# Designing a nanobody against a THUMP-like domain-containing protein

The target was a THUMP-like domain-containing protein from Propionibacteriaceae, possibly a single domain of it.

Target sequence: MAAPQAFVYEPDGAVVRAGLTDELARLLRADRLDAHAAYLTAPHHLPTPFAEAFAVSEVLPFDEKALRAWVRERGVGTLEIKKRGLDVDPAALRRRLKPKGRAAATLILTPSPSGALALVCSRA

Starting nanobody (VHH) sequence: QVQLVESGGGLVRTGGSLRLSCAASGSIKGIIYRKWYRQAPGLQREWIATISSTGKEDYASSVEGRFTGSRENEETVYLYLNNLEPEDTAVYYCEVFNSREVKFYWGQGTQVTVSS

Co-folded model of the target and the binder:
């Protein structure tokens, strides 16, 4: 299990259902972000049909006040929220963040030893 | 631990240019992006730029087209400030997230003053 690095991989659902996430991690030379989440992280990008890769551009604490301030500050209107292993309703959270701008952003929510984080990402 | 030092600020005329530097030392291998903020007297802190280790650059609309980030190496990034206006007068800060420590760090700031 590792803290977030420059790239995050979301394994294909078939890989997760087959119990092959650790094999994929070895193939990618990546580590799990959390014991419960299927996301993997690495300092490098290796293309693969078995996962979608995201480049991390910034990290935020998972705190609703901080996220709402960030959404307003960056003028985000199209907000994709992805998560695995957290008890969060992404649609309800998105509504509470009130995205009203013109920019687009993707957040990946992940647990960490110091509390949950929101990773600002773009598809690699 | 990470220590950050911002430098390169100073006094310039309207229309002038400066190069700010954000130098990191200590446990820097976990740094995956750097953010620039500024704070003018009596105002709230304003995000101005984010430069990721993968090369992605994002800018606030107030500075887009005038400010450009670049990465020198793992320790140092620059922010080029062009066509400066008096409204750009502020203390400029650099902030990082260190992924190995799961911790945020920021420096003491560097003063930029733009005269008419």
């Amino acid at each position: 299990m590792a803290a977030p690095q420059a790239f995050v991989y979301e394994p294909d659902g078939a890989v997760v259902r087959a119990g092959l996430t650790d094999e994929l991690a070895r193939l990618l030379r990546a580590d799990r972000l959390d014991a419960h989440a299927a996301y993997l992280t690495a300092p490098h990008h290796l293309p693969t049909p078995f996962a979608e890769a995201f480049a991390v551009s910034e990290v935020l604490p998972f705190d609703e006040k901080a996220l709402r301030a960030w959404v307003r500050e960056r003028g985000v209107g199209t907000l994709e929220i992805k998560k695995r292993g957290l008890d969060v309703d992404p649609a309800a959270l998105r509504r509470r963040l009130k995205p009203k701008g013109r920019a687009a952003a993707t957040l990946i929510l992940t647990p960490s030893p110091s509390g949950a984080l929101a990773l600002v990402c773009s598809r690699a | 631990q990470v220590q950050l030092v911002e430098s390169g600020g100073g006094l310039v005329r309207t229309g002038g240019s400066l190069r700010l530097s954000c130098a990191a030392s200590g446990s820097i291998k976990g740094i995956i992006y750097r953010k620039w903020y500024r704070q003018a007297p009596g105002l709230q802190r304003e995000w101005i730029a984010t430069i990721s280790s993968t090369g992605k650059e994002d800018y606030a609309s107030s500075v887009e087209g005038r400010f450009t980030g670049s990465r020198e190496n793992e320790e140092t990034v620059y922010l080029y400030l062009n066509n400066l206006e008096p409204e750009d007068t502020a203390v400029y800060y650099c902030e990082v997230f260190n992924s190995r420590e799961v911790k945020f760090y920021w420096g003491q700031g560097t003063q930029v003053t733009v005269s008419s």

All structures and binding effects described here were predicted by computation, and none was measured.

## Step 1: Y33W+T54Y

Y33W in CDR1 and T54Y in CDR2 together ranked far worse than the starting design, which remained the template for further changes. The binder's Tyr33 had rested on target strand residues Ser57, Glu58 and Val59, hydrogen-bonding to the Val59 backbone, while Thr54 touched target Phe7. The variant could not be placed reliably on the target. Both replacements were bulkier, so crowding at either site was a possible cause.

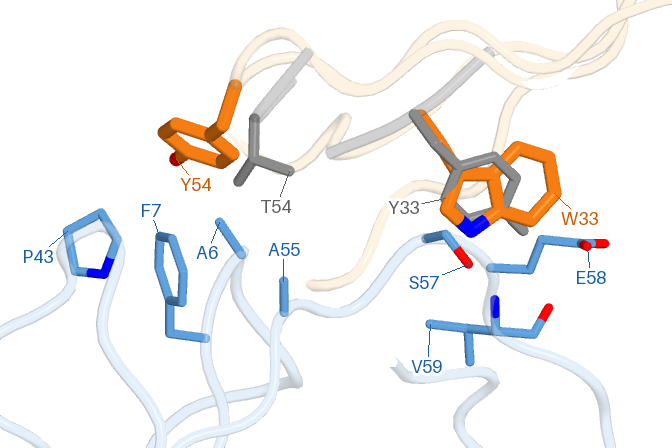
Y33W+T54Y near target Phe7 and Ser57 to Val59, with old side chains gray, new ones orange and target residues blue. Dashes in these pictures mark polar contacts in a single prediction; the description keeps to bonds found in a majority of the models.

## Step 2: G30Y+S52A+F104L

G30Y+S52A+F104L came out far ahead in the prediction and became the template. In CDR1, Tyr30 reached target Ala3 and Gln5, where glycine had made no stable contact. Ala52 in CDR2 kept serine's contact with target Ser57, whereas Leu104 in CDR3 lost phenylalanine's hold on target Val59, Leu60 and Pro61.

Elsewhere, the binder's Tyr37 and Thr50 gained hydrogen bonds to target helix residues Glu73 and Arg74, respectively, and Ser99 lost its bond to the target's Pro4 backbone. The gains apparently outweighed the losses, though no single change could be credited.

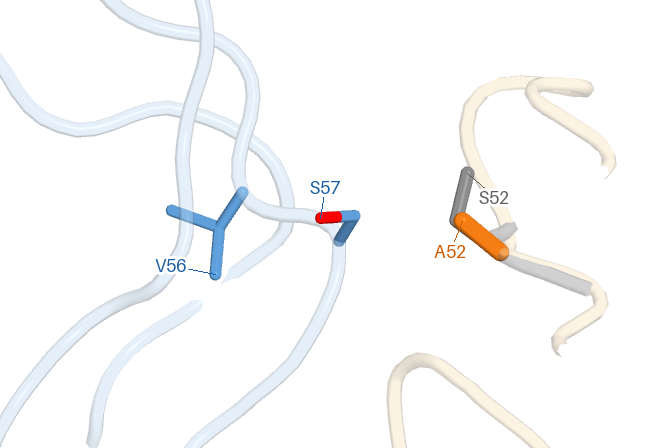
S52A beside target Val56 and Ser57.

## Step 3: Y30F+S53G+S99E

The combination Y30F+S53G+S99E was computed to be strongly unfavorable and was dropped. In the template, Tyr30 lay against target Ala3 and Gln5, Ser53 in CDR2 grazed target Ala6, and Ser99 in CDR3 met target Leu117. No dependable complex emerged for the variant. Placing a charged glutamate beside that nonpolar leucine may have been costly, but the other changes could also have contributed.

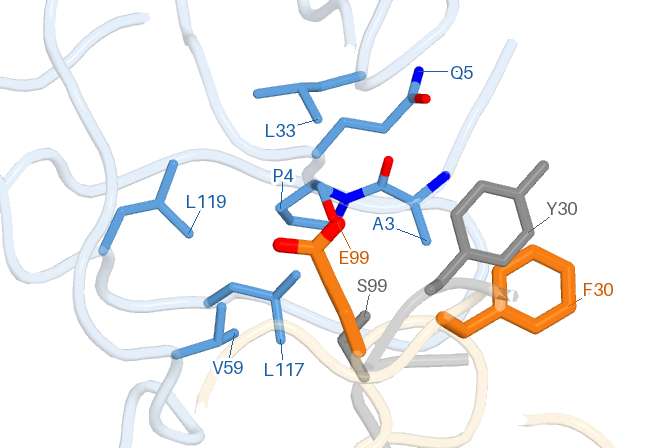
S99E and Y30F laid onto the template's pose, near target Ala3, Gln5 and Leu117.

## Step 4: Y33S+L104F

With Y33S+L104F, the nanobody was predicted to bind more tightly, and both changes were carried forward. Ser33 exchanged tyrosine's broad contact with the target strand for a hydrogen bond to the backbone of target Ser57. Its neighbor Ile32 spread onto target Ser57, Glu58 and Val59, suggesting that the smaller side chain had made room. The restored Phe104 met target Pro61 and may also have helped, while the binder's Ser99 and Arg100 lost packing against target Leu117 and Ala3, respectively.

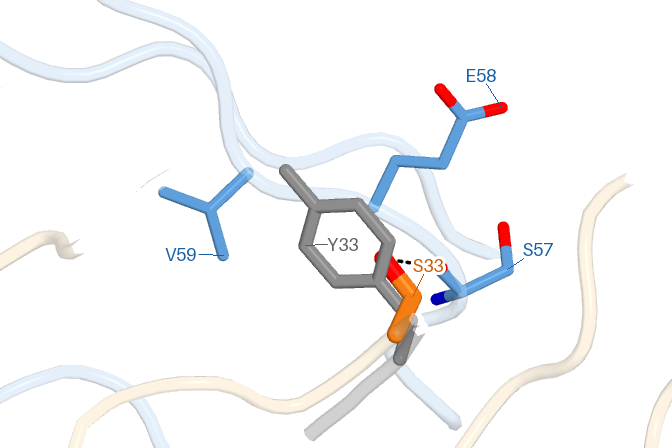
Y33S beside target Ser57, Glu58 and Val59.

## Step 5: Y30L+F104Y

Y30L+F104Y ranked about level with the template, which was retained. Leu30 only brushed target Ala3, where tyrosine had packed, and Tyr104 preserved the ring contact with target Pro61. The binder's Ile32 gained target Pro4 but lost Glu58, Ser99 regained target Leu117, and Tyr37 let go of target Glu73. These shifts may have roughly canceled.

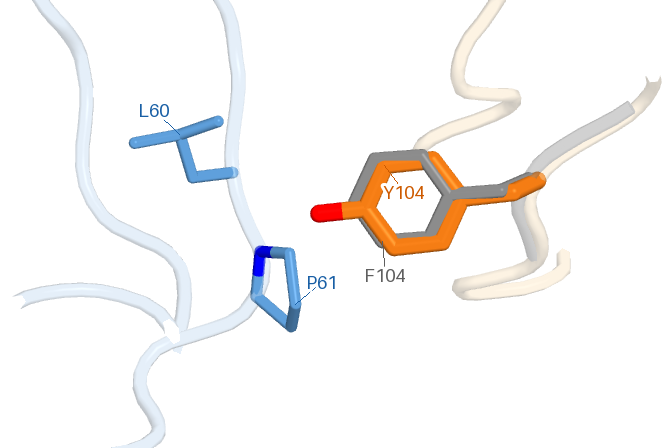
F104Y beside target Leu60 and Pro61.

## Step 6: T50Y+V102Q

The prediction was essentially unchanged by T50Y+V102Q, so neither change was adopted. Tyr50 in CDR2 kept threonine's contact with target Glu58 and added packing and a hydrogen bond to Ser57. Gln102 in CDR3 stayed against target Ser114, as valine had, and bonded to the target backbone at Ser114, Gly115 and Ala116. The binder's Ser99 also replaced Arg100 in making a backbone bond to target Ser114. The extra hydrogen bonds brought no net benefit, perhaps because polar groups must give up bonds to water to form them.

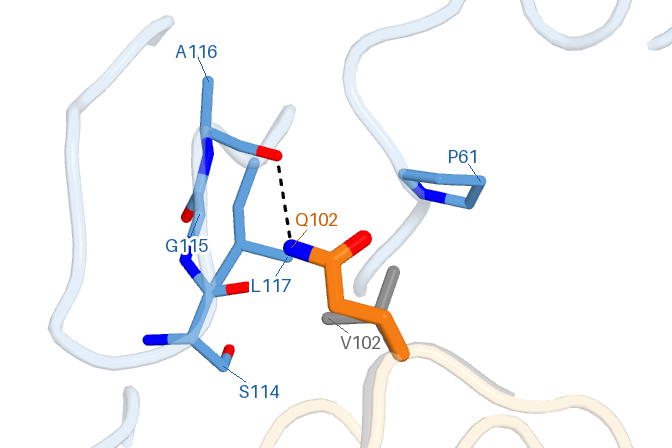
V102Q near target Ser114, Gly115 and Ala116.

## Step 7: S33T+T50H

S33T+T50H came out far behind in the prediction and was set aside. Thr33 touched target Ser57 but lacked serine's hydrogen bond to its backbone. His50 added target Ser57 to the existing Glu58 contact, while the binder's Ile32 lost both residues. The larger side chains may have disturbed the fit along this strand, though their effects could not be separated.

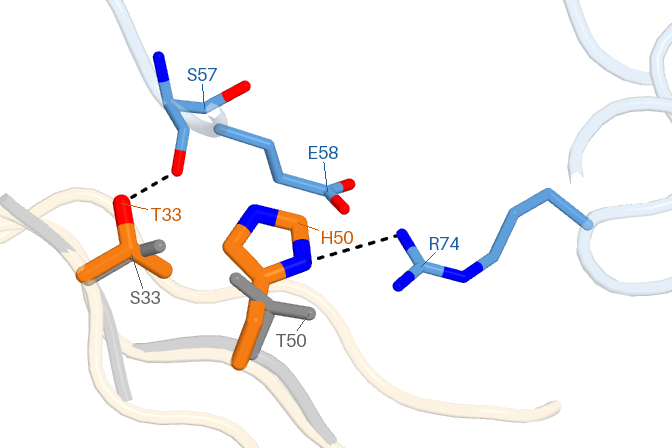
T50H and S33T near target Ser57, Glu58 and Arg74.

## Step 8: Y30F+S99D

A variant carrying Y30F+S99D was predicted to bind much more weakly, and the template stood. Phe30 failed to hold tyrosine's contact with target Ala3. Ser99 had skimmed a largely nonpolar target surface including Ala3, Pro4, Val59 and Leu117, and Asp99 skimmed only Ala3 and Pro4. The binder's Ile32 also slipped off target Ser57 and Glu58, and Tyr37 lost its bond to target Glu73. Either the missing hydroxyl or the new charge could have unsettled the interface.

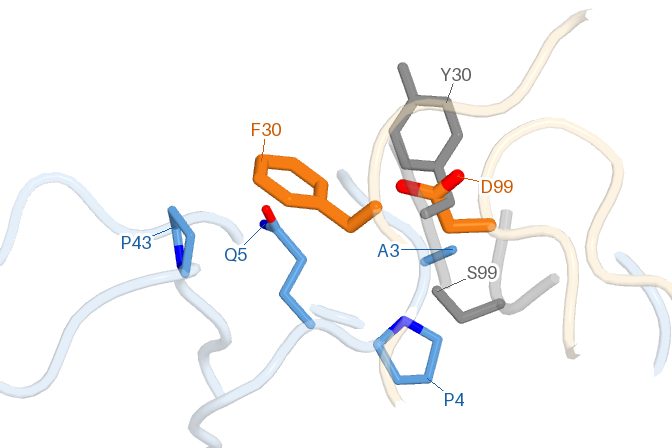
S99D and Y30F near target Ala3, Pro4 and Gln5, with the old binder laid onto the new pose.

## Step 9: A52G+F97Y

A52G+F97Y ranked far worse and was not kept. Without alanine's methyl group, Gly52 lost contact with target Ser57. In CDR3, Phe97 had covered target Val59, Leu60, Pro61 and Leu117, and tyrosine kept all but Leu117. The binder's Ile32 and Tyr37 also parted from target Glu58 and Glu73, respectively. A more flexible CDR2, or a hydroxyl on a hydrophobic patch, might have accounted for the decline.

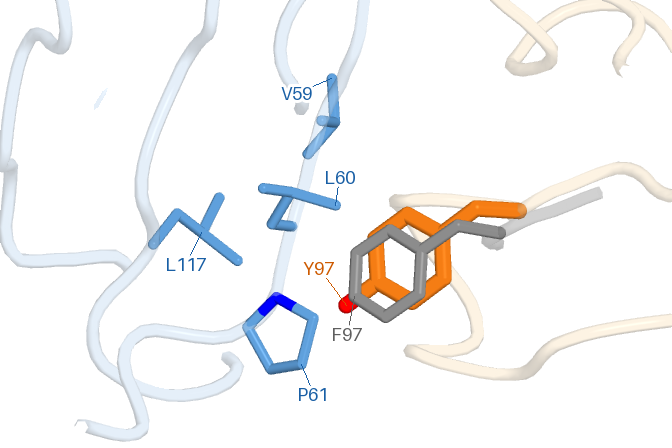
F97Y beside target Val59, Leu60, Pro61 and Leu117.

## Step 10: Y30S+T50Y+F104L

Together, Y30S+T50Y+F104L were computed to be highly unfavorable, leaving the template in place. The original residues had contacted target Ala3, Glu58 and Pro61, respectively, but the variant's placement was too uncertain for contacts to explain the result. Tyr50 and Leu104 had each appeared earlier without an overall penalty, which pointed to Ser30 or to the combination on this template.

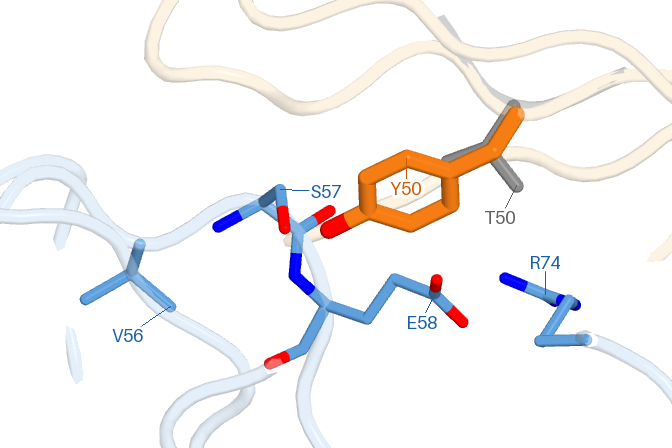
T50Y laid onto the template's pose, near target Ser57, Glu58 and Arg74.

## Step 11: I32F+K35L

The CDR1 pair I32F+K35L fell far behind in the prediction and was discarded. Ile32 had nestled against target Gln5 and the stretch from Val56 to Val59. Lys35 had formed a salt bridge with target Glu58, despite lying near the target's positively charged Arg74. The variant had no reliable binding arrangement. Leucine could not supply the salt bridge, and a rigid phenyl ring may have fitted isoleucine's space poorly.

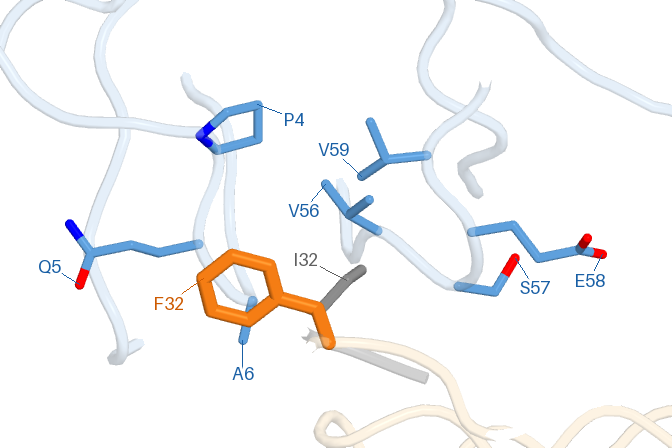
I32F laid onto the template's pose, near target Gln5 and Val56 to Val59.

## Step 12: Y30P+A52G

Y30P+A52G was predicted to bind more weakly, so the template was unchanged. Pro30 made only glancing contact with target Ala3, Pro4 and Gln5 in place of tyrosine's packing on Ala3, and Gly52 again lost target Ser57. The binder's Arg100 picked up target Ala3, apparently without making up the difference. Proline may also have constrained the shape of CDR1.

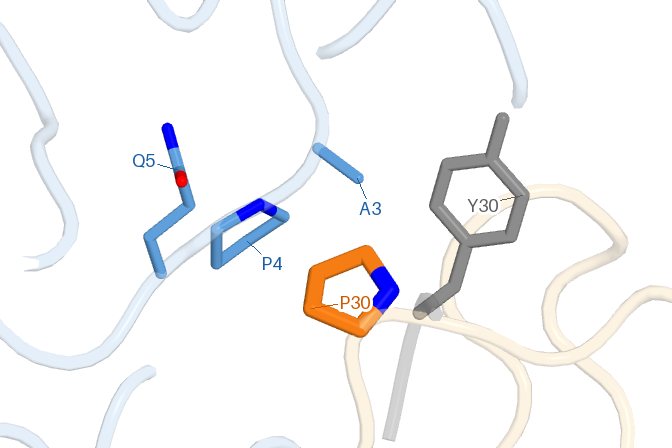
Y30P beside target Ala3, Pro4 and Gln5.

## Step 13: S33N+S99D

With S33N+S99D, the design ranked far worse, and neither change was retained. Asn33 preserved the bond to the target's Ser57 backbone and added contact with Glu58, while the binder's Ile32 lost target Ser57. Asp99 pressed against target Leu117, which serine had only grazed. These modest shifts did not readily explain so large a drop, although partly burying a carboxylate against leucine could have been expensive.

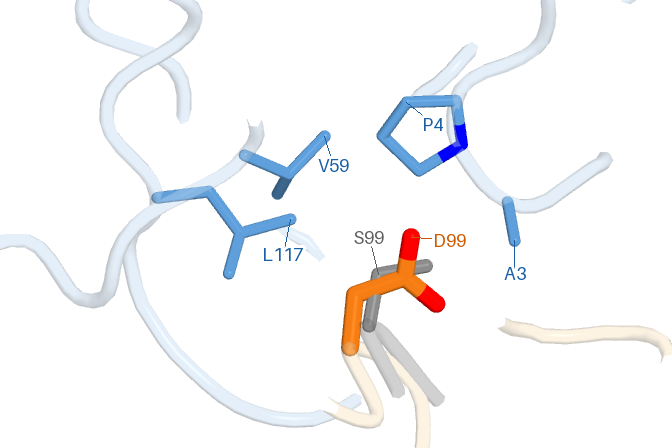
S99D near target Ala3, Pro4, Val59 and Leu117.

## Step 14: K35V+T50V

K35V+T50V was computed to be very unfavorable and went no further. Both original residues had contacted target Glu58, lysine through its salt bridge, and the variant could not be positioned with confidence. The valines removed a positive charge and a hydroxyl from beside that acidic side chain. As in step 11, losing Lys35 was a plausible cause, but it was not tested alone.

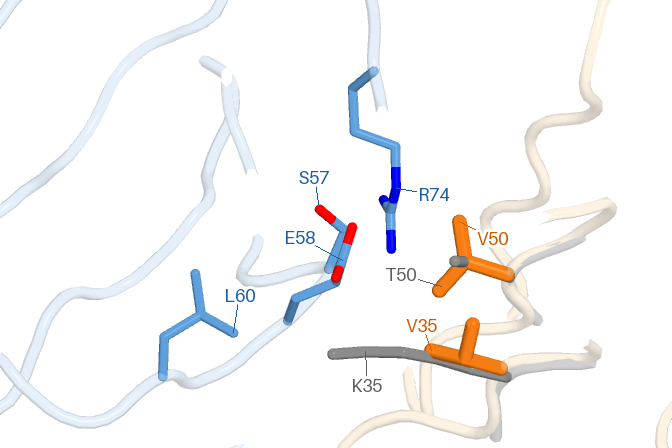
K35V+T50V laid onto the template's pose, near target Glu58 and Arg74.

## Step 15: T54S+V102L

T54S+V102L ranked better and became the template. In CDR2, Ser54 kept threonine's contacts with target Ala6 and Phe7, added Ala55, and hydrogen-bonded to the target's Val56 backbone. Shedding a methyl group may have let the hydroxyl approach the strand. Leu102 rested on target Ser114 as valine had, and the binder's Ile32 lost target Ser57. The visible gains were at position 54, though neither change was isolated.

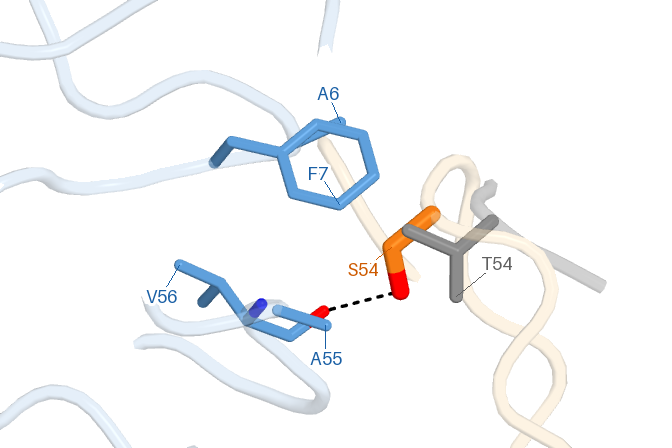
T54S beside target Ala6, Phe7, Ala55 and Val56.

## Step 16: I32Y+T50I+F104V

In the prediction, I32Y+T50I+F104V came out behind the new template and was not adopted. Tyr32 extended isoleucine's contacts to target Ala6 and Ser57 and bonded to the Val56 backbone, while Ile50 stayed on target Glu58. However, Val104 lost target Leu60 and Pro61, Tyr30 left target Ala3, and both Ser33's bond and Ala52's contact to target Ser57 disappeared. The local gains seemed too small to offset losses across the binder's loops.

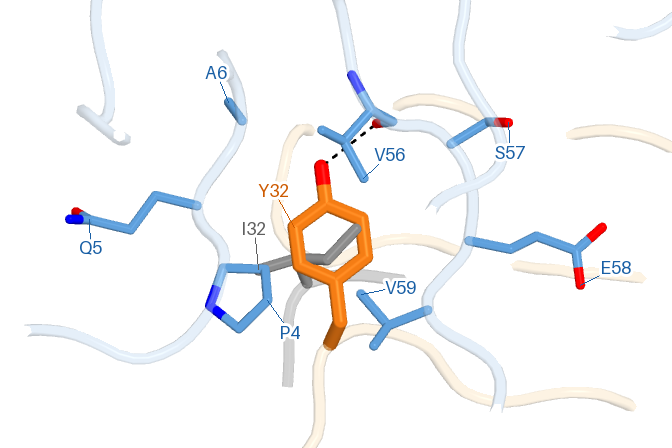
I32Y near target Gln5, Ala6 and Val56 to Val59.

## Step 17: I32L+S33Y

Much weaker binding was predicted for I32L+S33Y, and the template was kept. Tyr33 recovered its original contacts with target Ser57 to Val59, bonding to the Val59 backbone where serine had bonded to that of Ser57. Leu32 touched only target Pro4 and Gln5, giving up isoleucine's hold on Val56, Glu58 and Val59. This suggested that binder positions 32 and 33 competed for the same surface, although leucine's different branching may also have mattered.

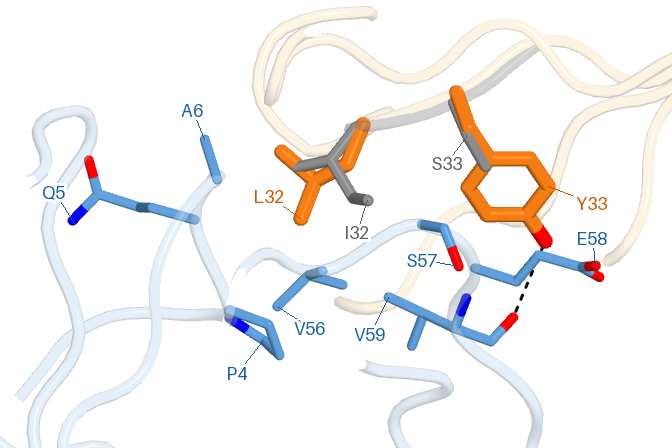
I32L+S33Y near target Pro4, Gln5 and Val56 to Val59.

## Step 18: K56S+F97Y+S99D

K56S+F97Y+S99D ranked far worse and was dropped. In the template, Lys56 in CDR2 leaned on target Ala55, Phe97 covered target Val59 to Pro61 and Leu117, and Ser99 lightly touched the edge of that patch. The variant gave no trustworthy pose from which to read contacts. Added polarity near the hydrophobic patch was again a possible cause, alongside the loss of lysine.

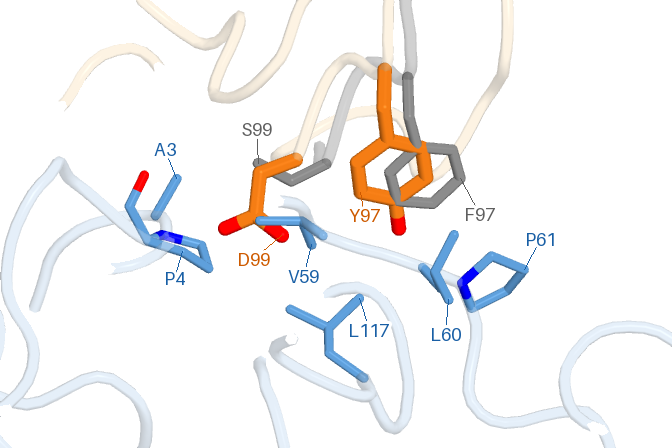
S99D and F97Y laid onto the template's pose, near target Val59 to Pro61 and Leu117.

## Step 19: S33F+L102F

The pair S33F+L102F was computed to be strongly unfavorable and was not carried forward. Phe33 covered target Ser57 to Val59 without serine's hydrogen bond, and Phe102 met target Pro61 and Leu117 instead of Ser114. The binder gained contacts at target Pro4 and Gln5, but its Ile32 lost target Val56, Glu58 and Val59. A ring at position 33 again appeared to displace its neighbor from the strand.

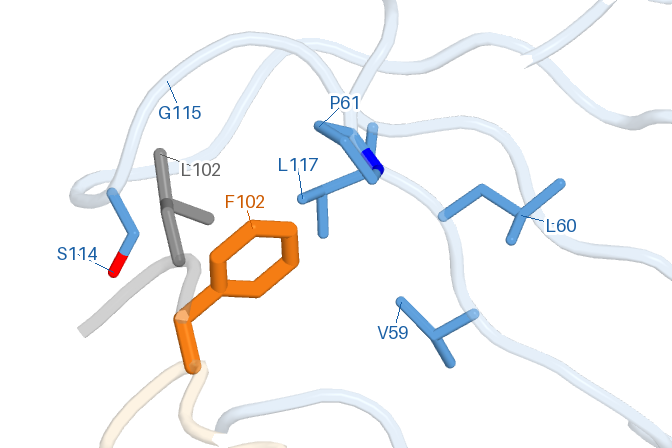
L102F near target Pro61, Ser114 and Leu117.

## The resulting design: G30Y+Y33S+S52A+T54S+V102L

The best design overall was the template from step 15. It ranked far better than the starting nanobody, and its interface was predicted with confidence.

Final sequence: QVQLVESGGGLVRTGGSLRLSCAASGSIKYIISRKWYRQAPGLQREWIATIASSGKEDYASSVEGRFTGSRENEETVYLYLNNLEPEDTAVYYCEVFNSRELKFYWGQGTQVTVSS

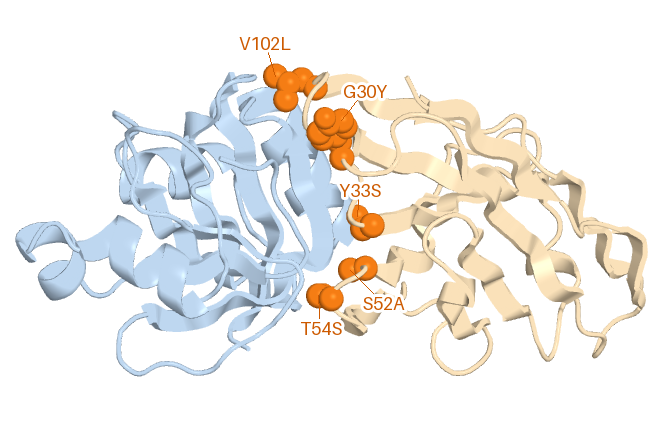
The whole final complex, with the target pale blue, the binder pale orange and side chains that differ from the start as orange spheres.

## What this target wants from a binder

The predictions favored a close fit along the target strand from Ala55 to Pro61. On the binder, that meant isoleucine at 32 for packing, small serines at 33 and 54 to bond to the target backbone, and alanine at 52 against target Ser57. Lys35 supplied a positive charge for target Glu58, with Thr50 alongside.

Around this center, the favored design placed aromatic Phe97 and Phe104 on the hydrophobic patch around target Leu60 and Pro61, and Leu102 on target Ser114. Framework Tyr37 and Trp47 met the target helix at Glu73 and Arg74. Tyr30 reached target Ala3, although a variant with Leu30 and Tyr104 ranked about equally.

The predictions disfavored designs that enlarged Ser33, replaced Ile32 or Lys35, or carried glycine at 52, tyrosine at 97 or an acidic residue at 99. Each of these changes came with others, so the warnings rest on recurring patterns rather than isolated effects. Added contacts alone did not reliably improve predicted binding, especially when they came at the expense of the existing fit along the strand.